Side-chain changes in a nanobody against a sulfurtransferase

The target is a rhodanese-related sulfurtransferase from Marinobacter.

Target sequence: MEQVITKKVQPEQVHERVAAGAVLVDVREHDYYSRFHLPEAINISVRAINLQAPDVLTDRDQEIICYCNGGTRGPRAAKALMELGYRNVAVLDGGLRRSMSMFEGQ

Starting nanobody, numbered sequentially along the chain: QVQLQESGGGLVQAGGSLRLSCAASGQITSNFAEGWFRQAPGKEREFVALIFLSDGSTYYADSVQGRFTISRDNAETTVYLQMNSLKPEDTAVYYCAATDLRKPTLRNFFPYWGQGTQVTVSS

Modelled complex:
């Protein structure tokens, strides 16, 4: 019953998590990522997780924070990473859209 | 370095239209993006629309796609939000924002904000 619980990271926490070594992964298609993306994020689209993640994300214990625009692709990517053996995977709650809406003091 | 001033808000009936303006001054370059955000009472500020100054391409929240159009006057440093088919749920304070895409931070992706303009959509 509790088999698929995706850990969520709030926008306010992201800066500290990345400073502590978490990797931000933008799981949107490359065209969206190349236009703009969260600072320090790398791009592995949801469809490419199984093929590309092992070569790019070599540490299975590293915190990985997946995000999309705000929809369902983040959780799908997180599930795929966990199935590949990544042990510390989270999703950015509200995705890129919610992070963009933050302003100083949050 | 960048100052933003919204105008054009007001009261409108459901189904109606409004056009918001955002006048920008200061050092805005082609590396900037400008956008609109909104905040309803008791809710978090949310993304509405974005325009990239480099090529004029645009990006919209799902809730406004097809109803709202962001645009920019090339002769002036003014960004517009054309809002059509307005609904009561569009009632909010609308904010203009800007960012230099070469210098964003995780804490403050949009460092420049206007003071907001109220849009009220009555049923």
């Amino acid at each position: 019953m509790e088999q698929v619980i995706t850990k969520k990271v709030q926008p306010e926490q992201v800066h500290e998590r990345v400073a502590a070594g978490a990797v931000l992964v933008d799981v949107r298609e490359h065209d969206y990522y190349s236009r703009f993306h969260l600072p320090e994020a790398i791009n592995i689209s949801v469809r490419a997780i199984n093929l590309q993640a092992p070569d790019v994300l070599t540490d299975r214990d590293q915190e990985i924070i997946c995000y999309c625009n705000g929809g369902t692709r983040g959780p799908r990517a997180a599930k795929a990473l966990m199935e590949l053996g990544y042990r510390n995977v989270a999703v950015l709650d509200g995705g890129l859209r919610r992070s963009m809406s933050m302003f100083e003091g949050q | 370095q960048v100052q933003l001033q919204e105008s054009g808000g007001g009261l409108v009936q459901a189904g109606g239209s409004l056009r918001l303006s955002c006048a920008a001054s200061g050092q805005i370059t082609s590396n900037f993006a400008e956008g609109w955000f909104r905040q309803a009472p008791g809710k978090e500020r949310e993304f509405v629309a974005l325009i990239f100054l480099s090529d004029g391409s645009t990006y919209y929240a799902d809730s406004v796609q097809g109803r709202f159009t962001i645009s920019r006057d090339n002769a002036e440093t003014t960004v517009y939000l054309q809002m059509n088919s307005l609904k009561p749920e569009d009632t909010a304070v609308y904010y203009c924002a800007a960012t230099d895409l070469r210098k964003p931070t995780l804490r403050n992706f949009f460092p420049y904000w206007g003071q907001g303009t109220q849009v009220t959509v009555s049923s």

All structures here are models, and every statement about binding is a prediction drawn from a modeled interface rather than a measurement.

Problem. The starting design is our reference, the best design so far. In its CDR3, T105 grazes target P39, while L106 nestles among target V14, H15, V18, L24 and P39. What do T105W and L106K do?

Solution. The calculation strongly disfavors this variant and cannot place it reliably. A charged lysine probably suits that largely hydrophobic pocket poorly, though the bulky tryptophan may contribute.

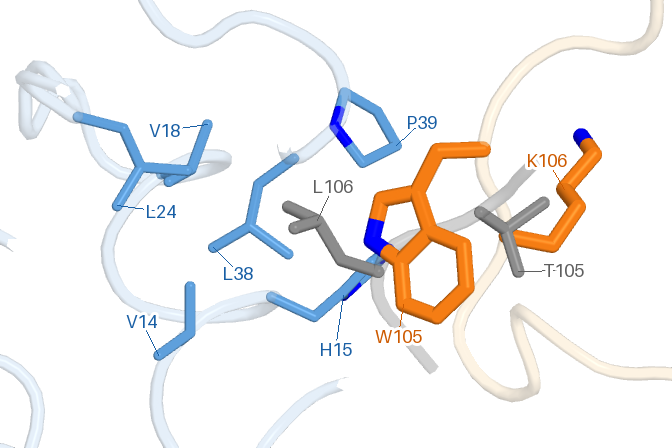
L106K and T105W, laid onto the reference pose near target V14, H15 and P39, with old side chains gray, new ones orange and target residues blue. These views use one predicted model apiece and draw its polar contacts as dashes; only those that persist from model to model count as bonds in the text.

Problem. Y59 in CDR2 lies against target F36 and hydrogen-bonds to target N69. F109 in CDR3 contacts target F36, P39 and M100. How do Y59L and F109E fare?

Solution. They are predicted to be very harmful, and no trustworthy pose emerges. Burying glutamate among nonpolar side chains is a likely cost, although Y59L cannot be judged separately.

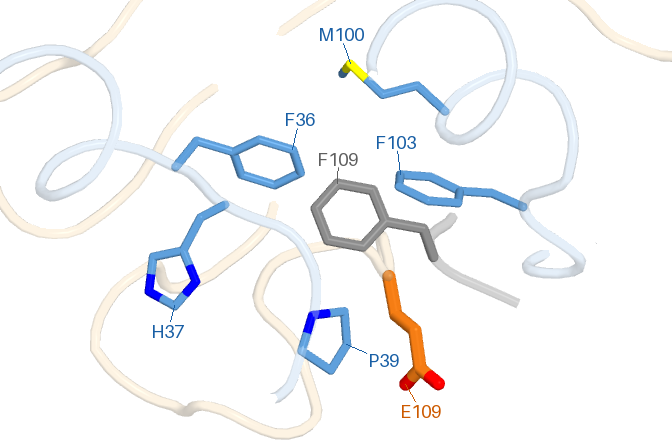
F109E with target F36, P39 and M100.

Problem. F52 in CDR2 rests on target R35 and F36, and L106 occupies the pocket by target V14. What follows from F52L with L106A?

Solution. The pair is disfavored by the calculation, with an uncertain binding mode. Both changes remove nonpolar surface, and alanine would presumably leave much of the pocket empty.

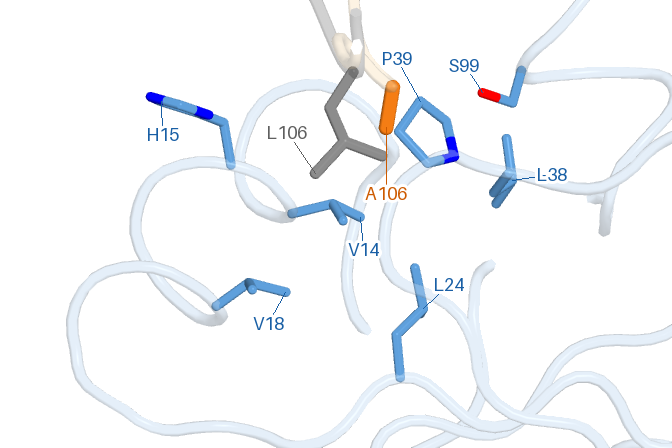
L106A with target V14, V18, L24 and P39.

Problem. F52 contacts target R35 and F36, and R107 in CDR3 leans on target H15. What about F52Y with R107L?

Solution. This variant is strongly disfavored, and its placement is unreliable. The added hydroxyl may fit badly, or leucine may replace arginine poorly beside the histidine. We cannot tell which.

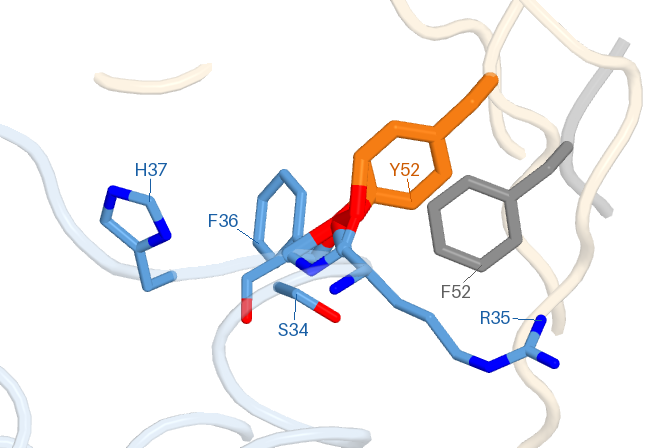
F52Y with target R35 and F36.

Problem. S54 in CDR2 brushes target R35, and F109 meets target F36, P39 and M100. Suppose we make S54V and F109W?

Solution. The prediction is that they are harmful, with no dependable pose. Tryptophan may be too large for this position, while valine gives up a hydroxyl near the target's arginine.

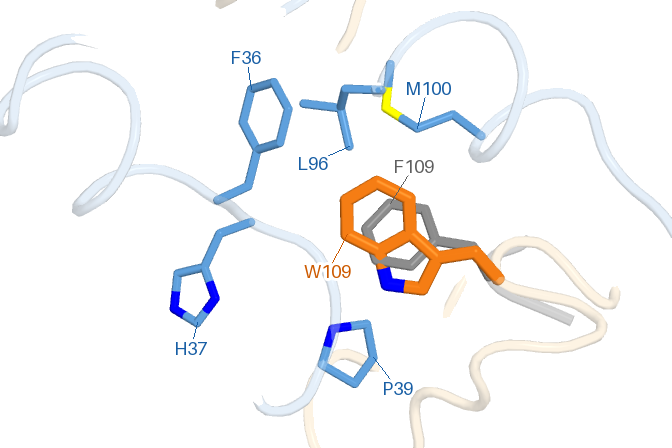
F109W with target F36, P39 and M100.

Problem. L106 sits in its pocket, and both it and R107 touch target H15. How does the model take L106I with R107N?

Solution. It strongly disfavors them and finds no convincing arrangement. Isoleucine matches leucine in size but branches nearer the backbone, so shape may matter here. The shorter asparagine could equally be responsible.

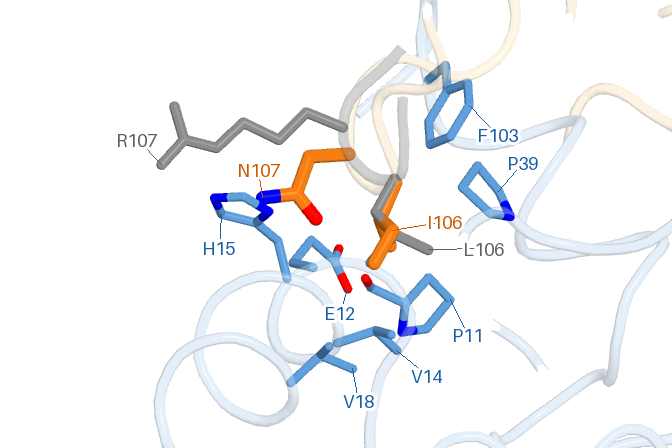
L106I and R107N with target V14, H15 and V18.

Problem. L101 in CDR3 only skims target F36, whereas L106 reaches from target V14 to P39. What happens with L101N and L106V?

Solution. The variant is predicted to be very harmful, and its contacts cannot be read reliably. Valine probably falls short in the pocket, and asparagine brings a polar group near an aromatic ring.

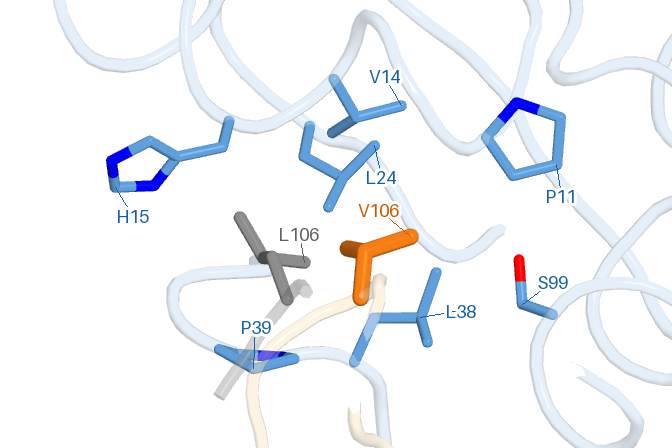
L106V with target V14, H15, L24 and P39.

Problem. L50 in CDR2 touches target F36, and F110 in CDR3 lies against target M100. What is the effect of L50F with F110I?

Solution. The calculation strongly disfavors the pair, leaving the pose in doubt. Methionine often pairs well with aromatic rings, so F110I may lose a useful contact, while L50F may crowd its neighbors.

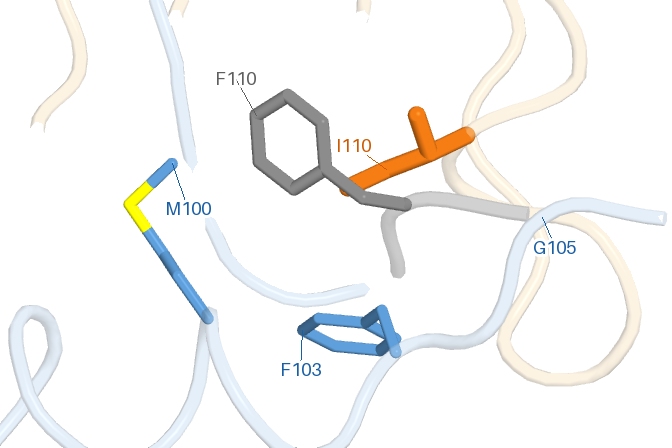
F110I with target M100 and F103.

Problem. P104 in CDR3 rests on target P39, which also borders the pocket holding L106. How do P104L and L106A compare with the reference?

Solution. They are strongly disfavored, again without a credible pose. L106A has now fared badly with different partners, which suggests an underfilled pocket. The larger drop here hints that leucine at 104 is also unwelcome.

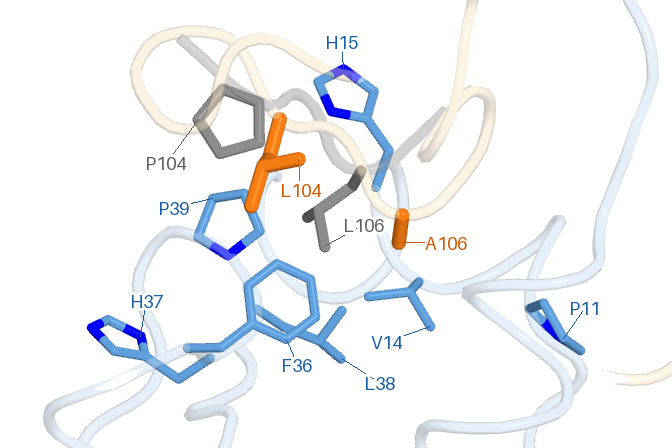
L106A and P104L with target V14, H15 and P39.

Problem. L50 contacts target F36, and N108 in CDR3 lightly touches target F103 and E104. What do L50T and N108W bring?

Solution. They are predicted to be very harmful, and the model settles on no clear complex. Threonine may be too small or polar at 50, or tryptophan too bulky at 108.

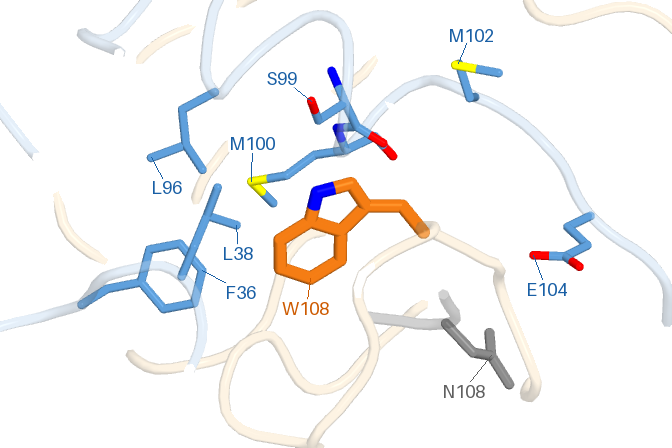
N108W with target M100, M102 and E104.

Problem. Y59 touches target F36 and hydrogen-bonds to target N69, while P104 sits on target P39. What comes of Y59Q with P104A?

Solution. This variant is favored by the calculation and becomes the reference. Q59 just reaches target R97, and A104 keeps only slight contact with target P39. These lighter contacts do not explain the gain. Removing proline might let CDR3 settle differently, but neither change is tested alone.

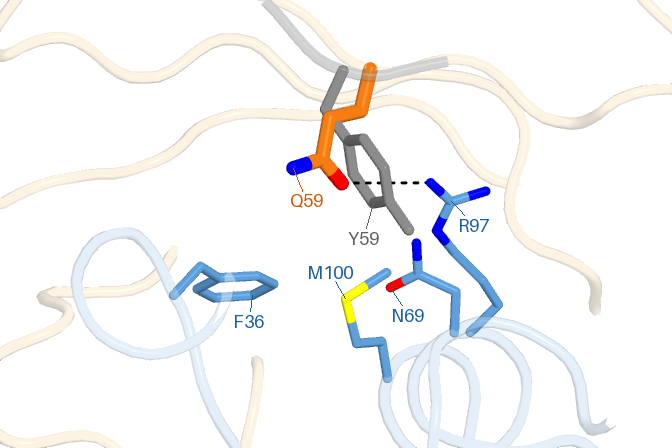
Y59Q with target F36, N69 and R97.

Problem. T105 grazes target P39, and F110 contacts target M100. How does the new reference respond to T105I and F110Y?

Solution. The pair is strongly disfavored, with no reliable placement. Position 110 may want an unadorned phenyl ring, or 105 a small polar residue. Both readings fit the earlier variants.

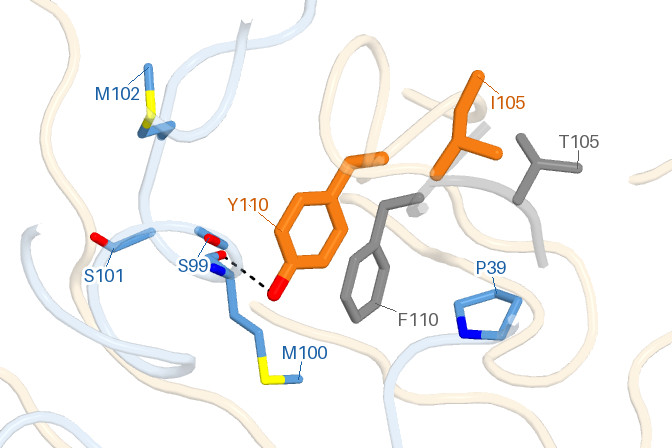
F110Y and T105I with target P39 and M100.

Problem. L50 lies on target F36, and F109 on target F36, P39 and M100. What if both become isoleucine, through L50I and F109I?

Solution. Together they are predicted to be helpful, and both carry forward. I50 has only a glancing contact with target M100, and I109 rests against target S99. The contacts alone do not account for the improvement. Moderately sized hydrophobic residues may suit both positions, which would fit the earlier results with F or T at 50 and E or W at 109.

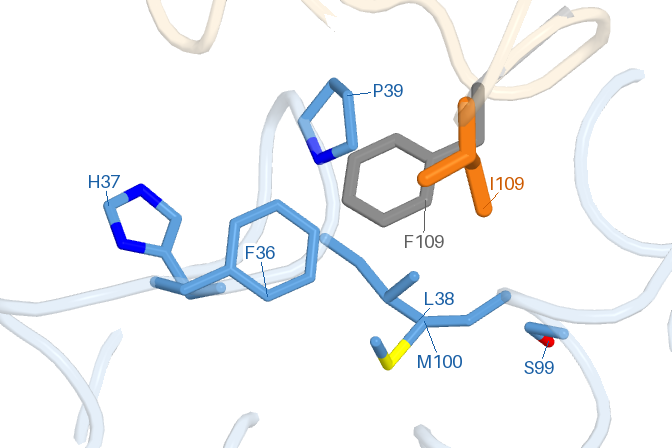
F109I with target F36, S99 and M100.

Problem. F52 lies against target R35 and F36, and D55 in CDR2 forms a salt bridge with that arginine. What do F52E and D55Y do?

Solution. The calculation disfavors them. E52 hardly reaches target R35, and Y55 makes no lasting contact. Binder A33 and I50 now meet target F36, and binder S57 meets target R35, but these apparently cannot replace the ring and salt bridge. Moving the negative charge to 52 does not recreate the pairing.

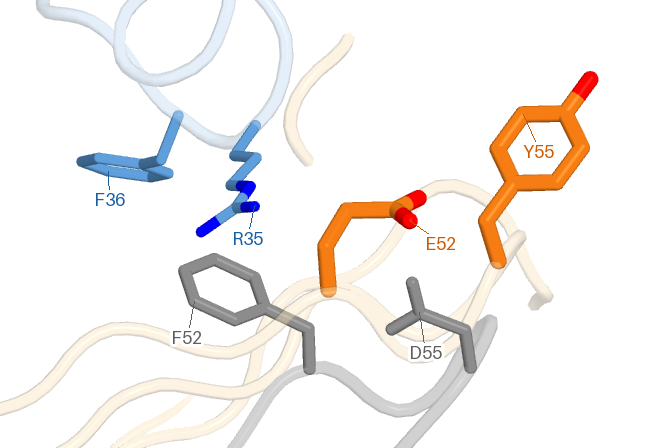
F52E and D55Y with target R35 and F36.

Problem. In the current reference, neither T99 nor N108 in CDR3 keeps a steady contact with the target. How do T99V and N108F fare?

Solution. They are favored, and this variant becomes the reference. V99 still makes no steady contact, but F108 spreads over target M102, F103 and E104. Binder L106 also gains target L38, and binder I109 gains target F36. The new ring plausibly covers an unused loop surface with less bulk than tryptophan, though V99 could help indirectly.

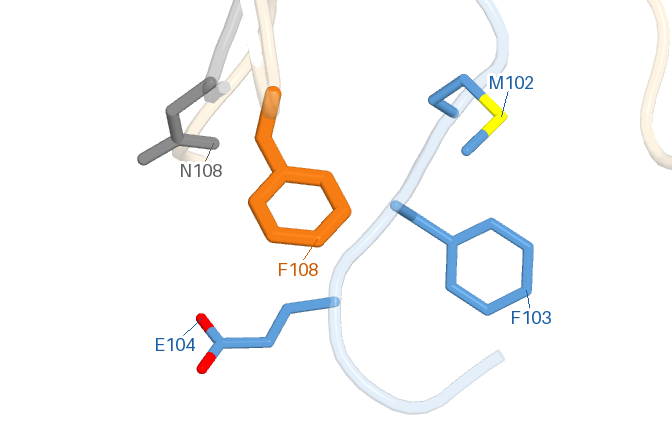
N108F with target M102, F103 and E104.

Problem. F52 contacts target R35 and F36, and F108 covers target M102, F103 and E104. What follows from F52P with F108N?

Solution. The variant is predicted to be very harmful. P52 only brushes target R35, and N108 only brushes target M102 and F103. Binder D55 loses its salt bridge to R35, Q59 loses a hydrogen bond the reference makes to target R97, and L106 loses target L38. New contacts from binder I50 to target F36 and binder S57 to target R35, plus a salt bridge from binder D62 to target R97, do not compensate. Removing both rings probably loosens the wider interface.

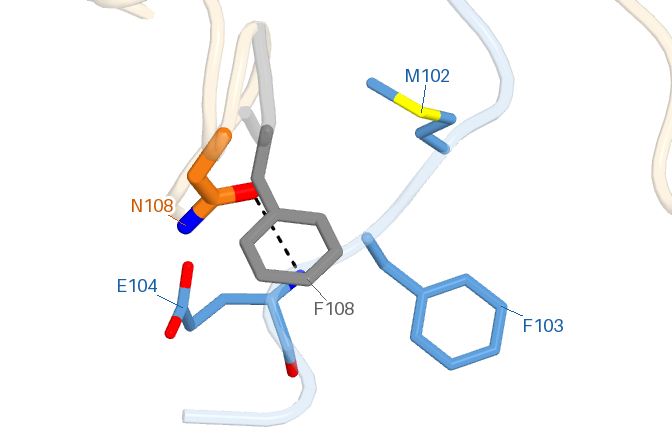
F108N with target M102, F103 and E104.

Problem. F52 rests on target R35 and F36, and A104 is in faint contact with target P39. What about F52Y, this time with A104V?

Solution. The calculation strongly disfavors the pair and yields no dependable pose. F52Y has now done badly in different backgrounds, casting suspicion on its hydroxyl, although valine may also crowd position 104.

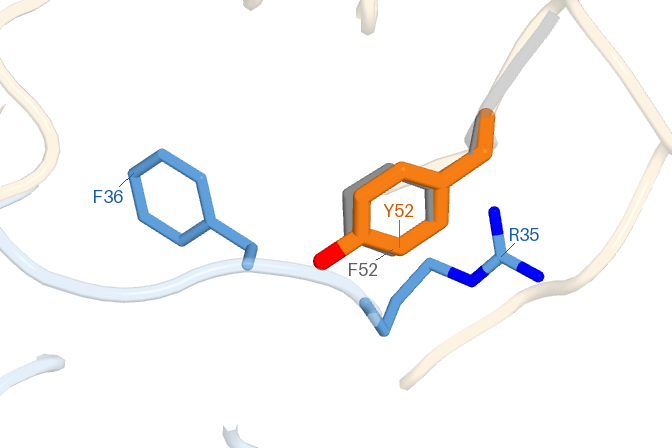
F52Y, laid onto the reference pose, with target R35 and F36.

Problem. A104 skims target P39, and L106 contacts target V14, H15, V18, L24, L38 and P39. What is the result of A104G with L106F?

Solution. They are predicted to be very harmful, with the binding mode unresolved. Phenylalanine may overfill the pocket, and glycine may make the loop too flexible.

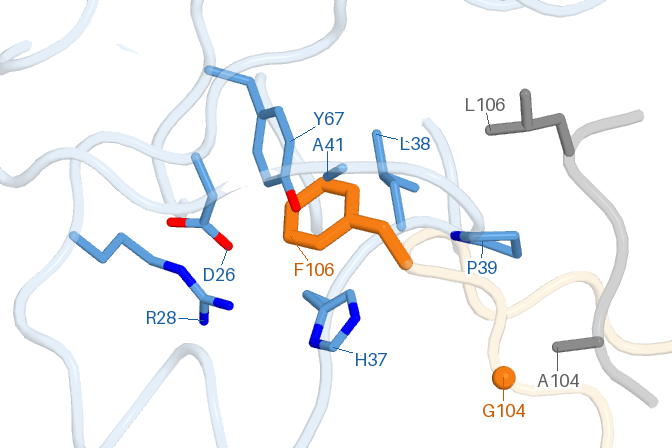
L106F and A104G, laid onto the reference pose, with target H37, L38 and P39.

The best design overall carries L50I, Y59Q, T99V, P104A, N108F and F109I. The calculation favors it strongly over the start and models its interface with confidence.

Final sequence: QVQLQESGGGLVQAGGSLRLSCAASGQITSNFAEGWFRQAPGKEREFVAIIFLSDGSTQYADSVQGRFTISRDNAETTVYLQMNSLKPEDTAVYYCAAVDLRKATLRFIFPYWGQGTQVTVSS

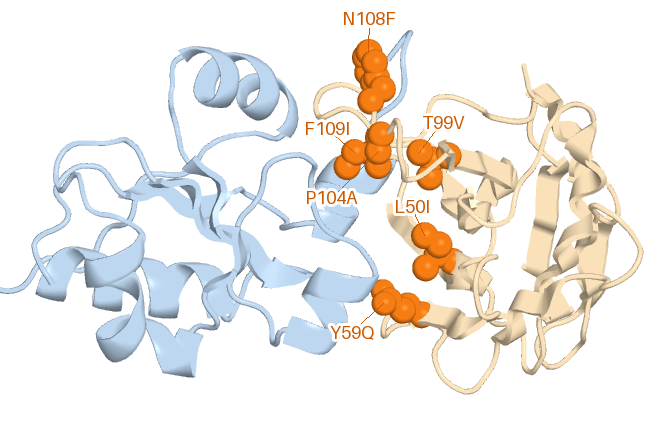
The final complex, with the target pale blue, the binder pale orange and side chains that differ from the start as orange spheres.

What does this target want from a binder? The predictions favor leucine at 106, in the pocket formed by target V14, H15, V18, L24, L38 and P39. They favor phenylalanine at 52 against target R35 and F36, at 108 over target M102 to E104, and at 110 on target M100. Moderately sized hydrophobic residues suit 50 and 109, with I109 reaching target F36, L38, S99 and M100. Alanine suits 104, while L101 meets target F36 and R107 meets target H15.

Polar partners serve the target's arginines in the final model. Binder D55 forms a salt bridge with R35, S54 and S57 hydrogen-bond to it, and Q59 hydrogen-bonds to R97. The framework, never varied, adds a salt bridge from E44 to target R98. Its F37, R45, F47 and W113 cover target R97, M100, S101 and F103, with a backbone hydrogen bond between F47 and S101.

The predictions disfavor charge at 106 or 109, tryptophan at 105, 108 or 109, and every replacement tried for F52, L106, R107 or F110, even close relatives. Because the changes always come in pairs, each of these single-position preferences remains an inference.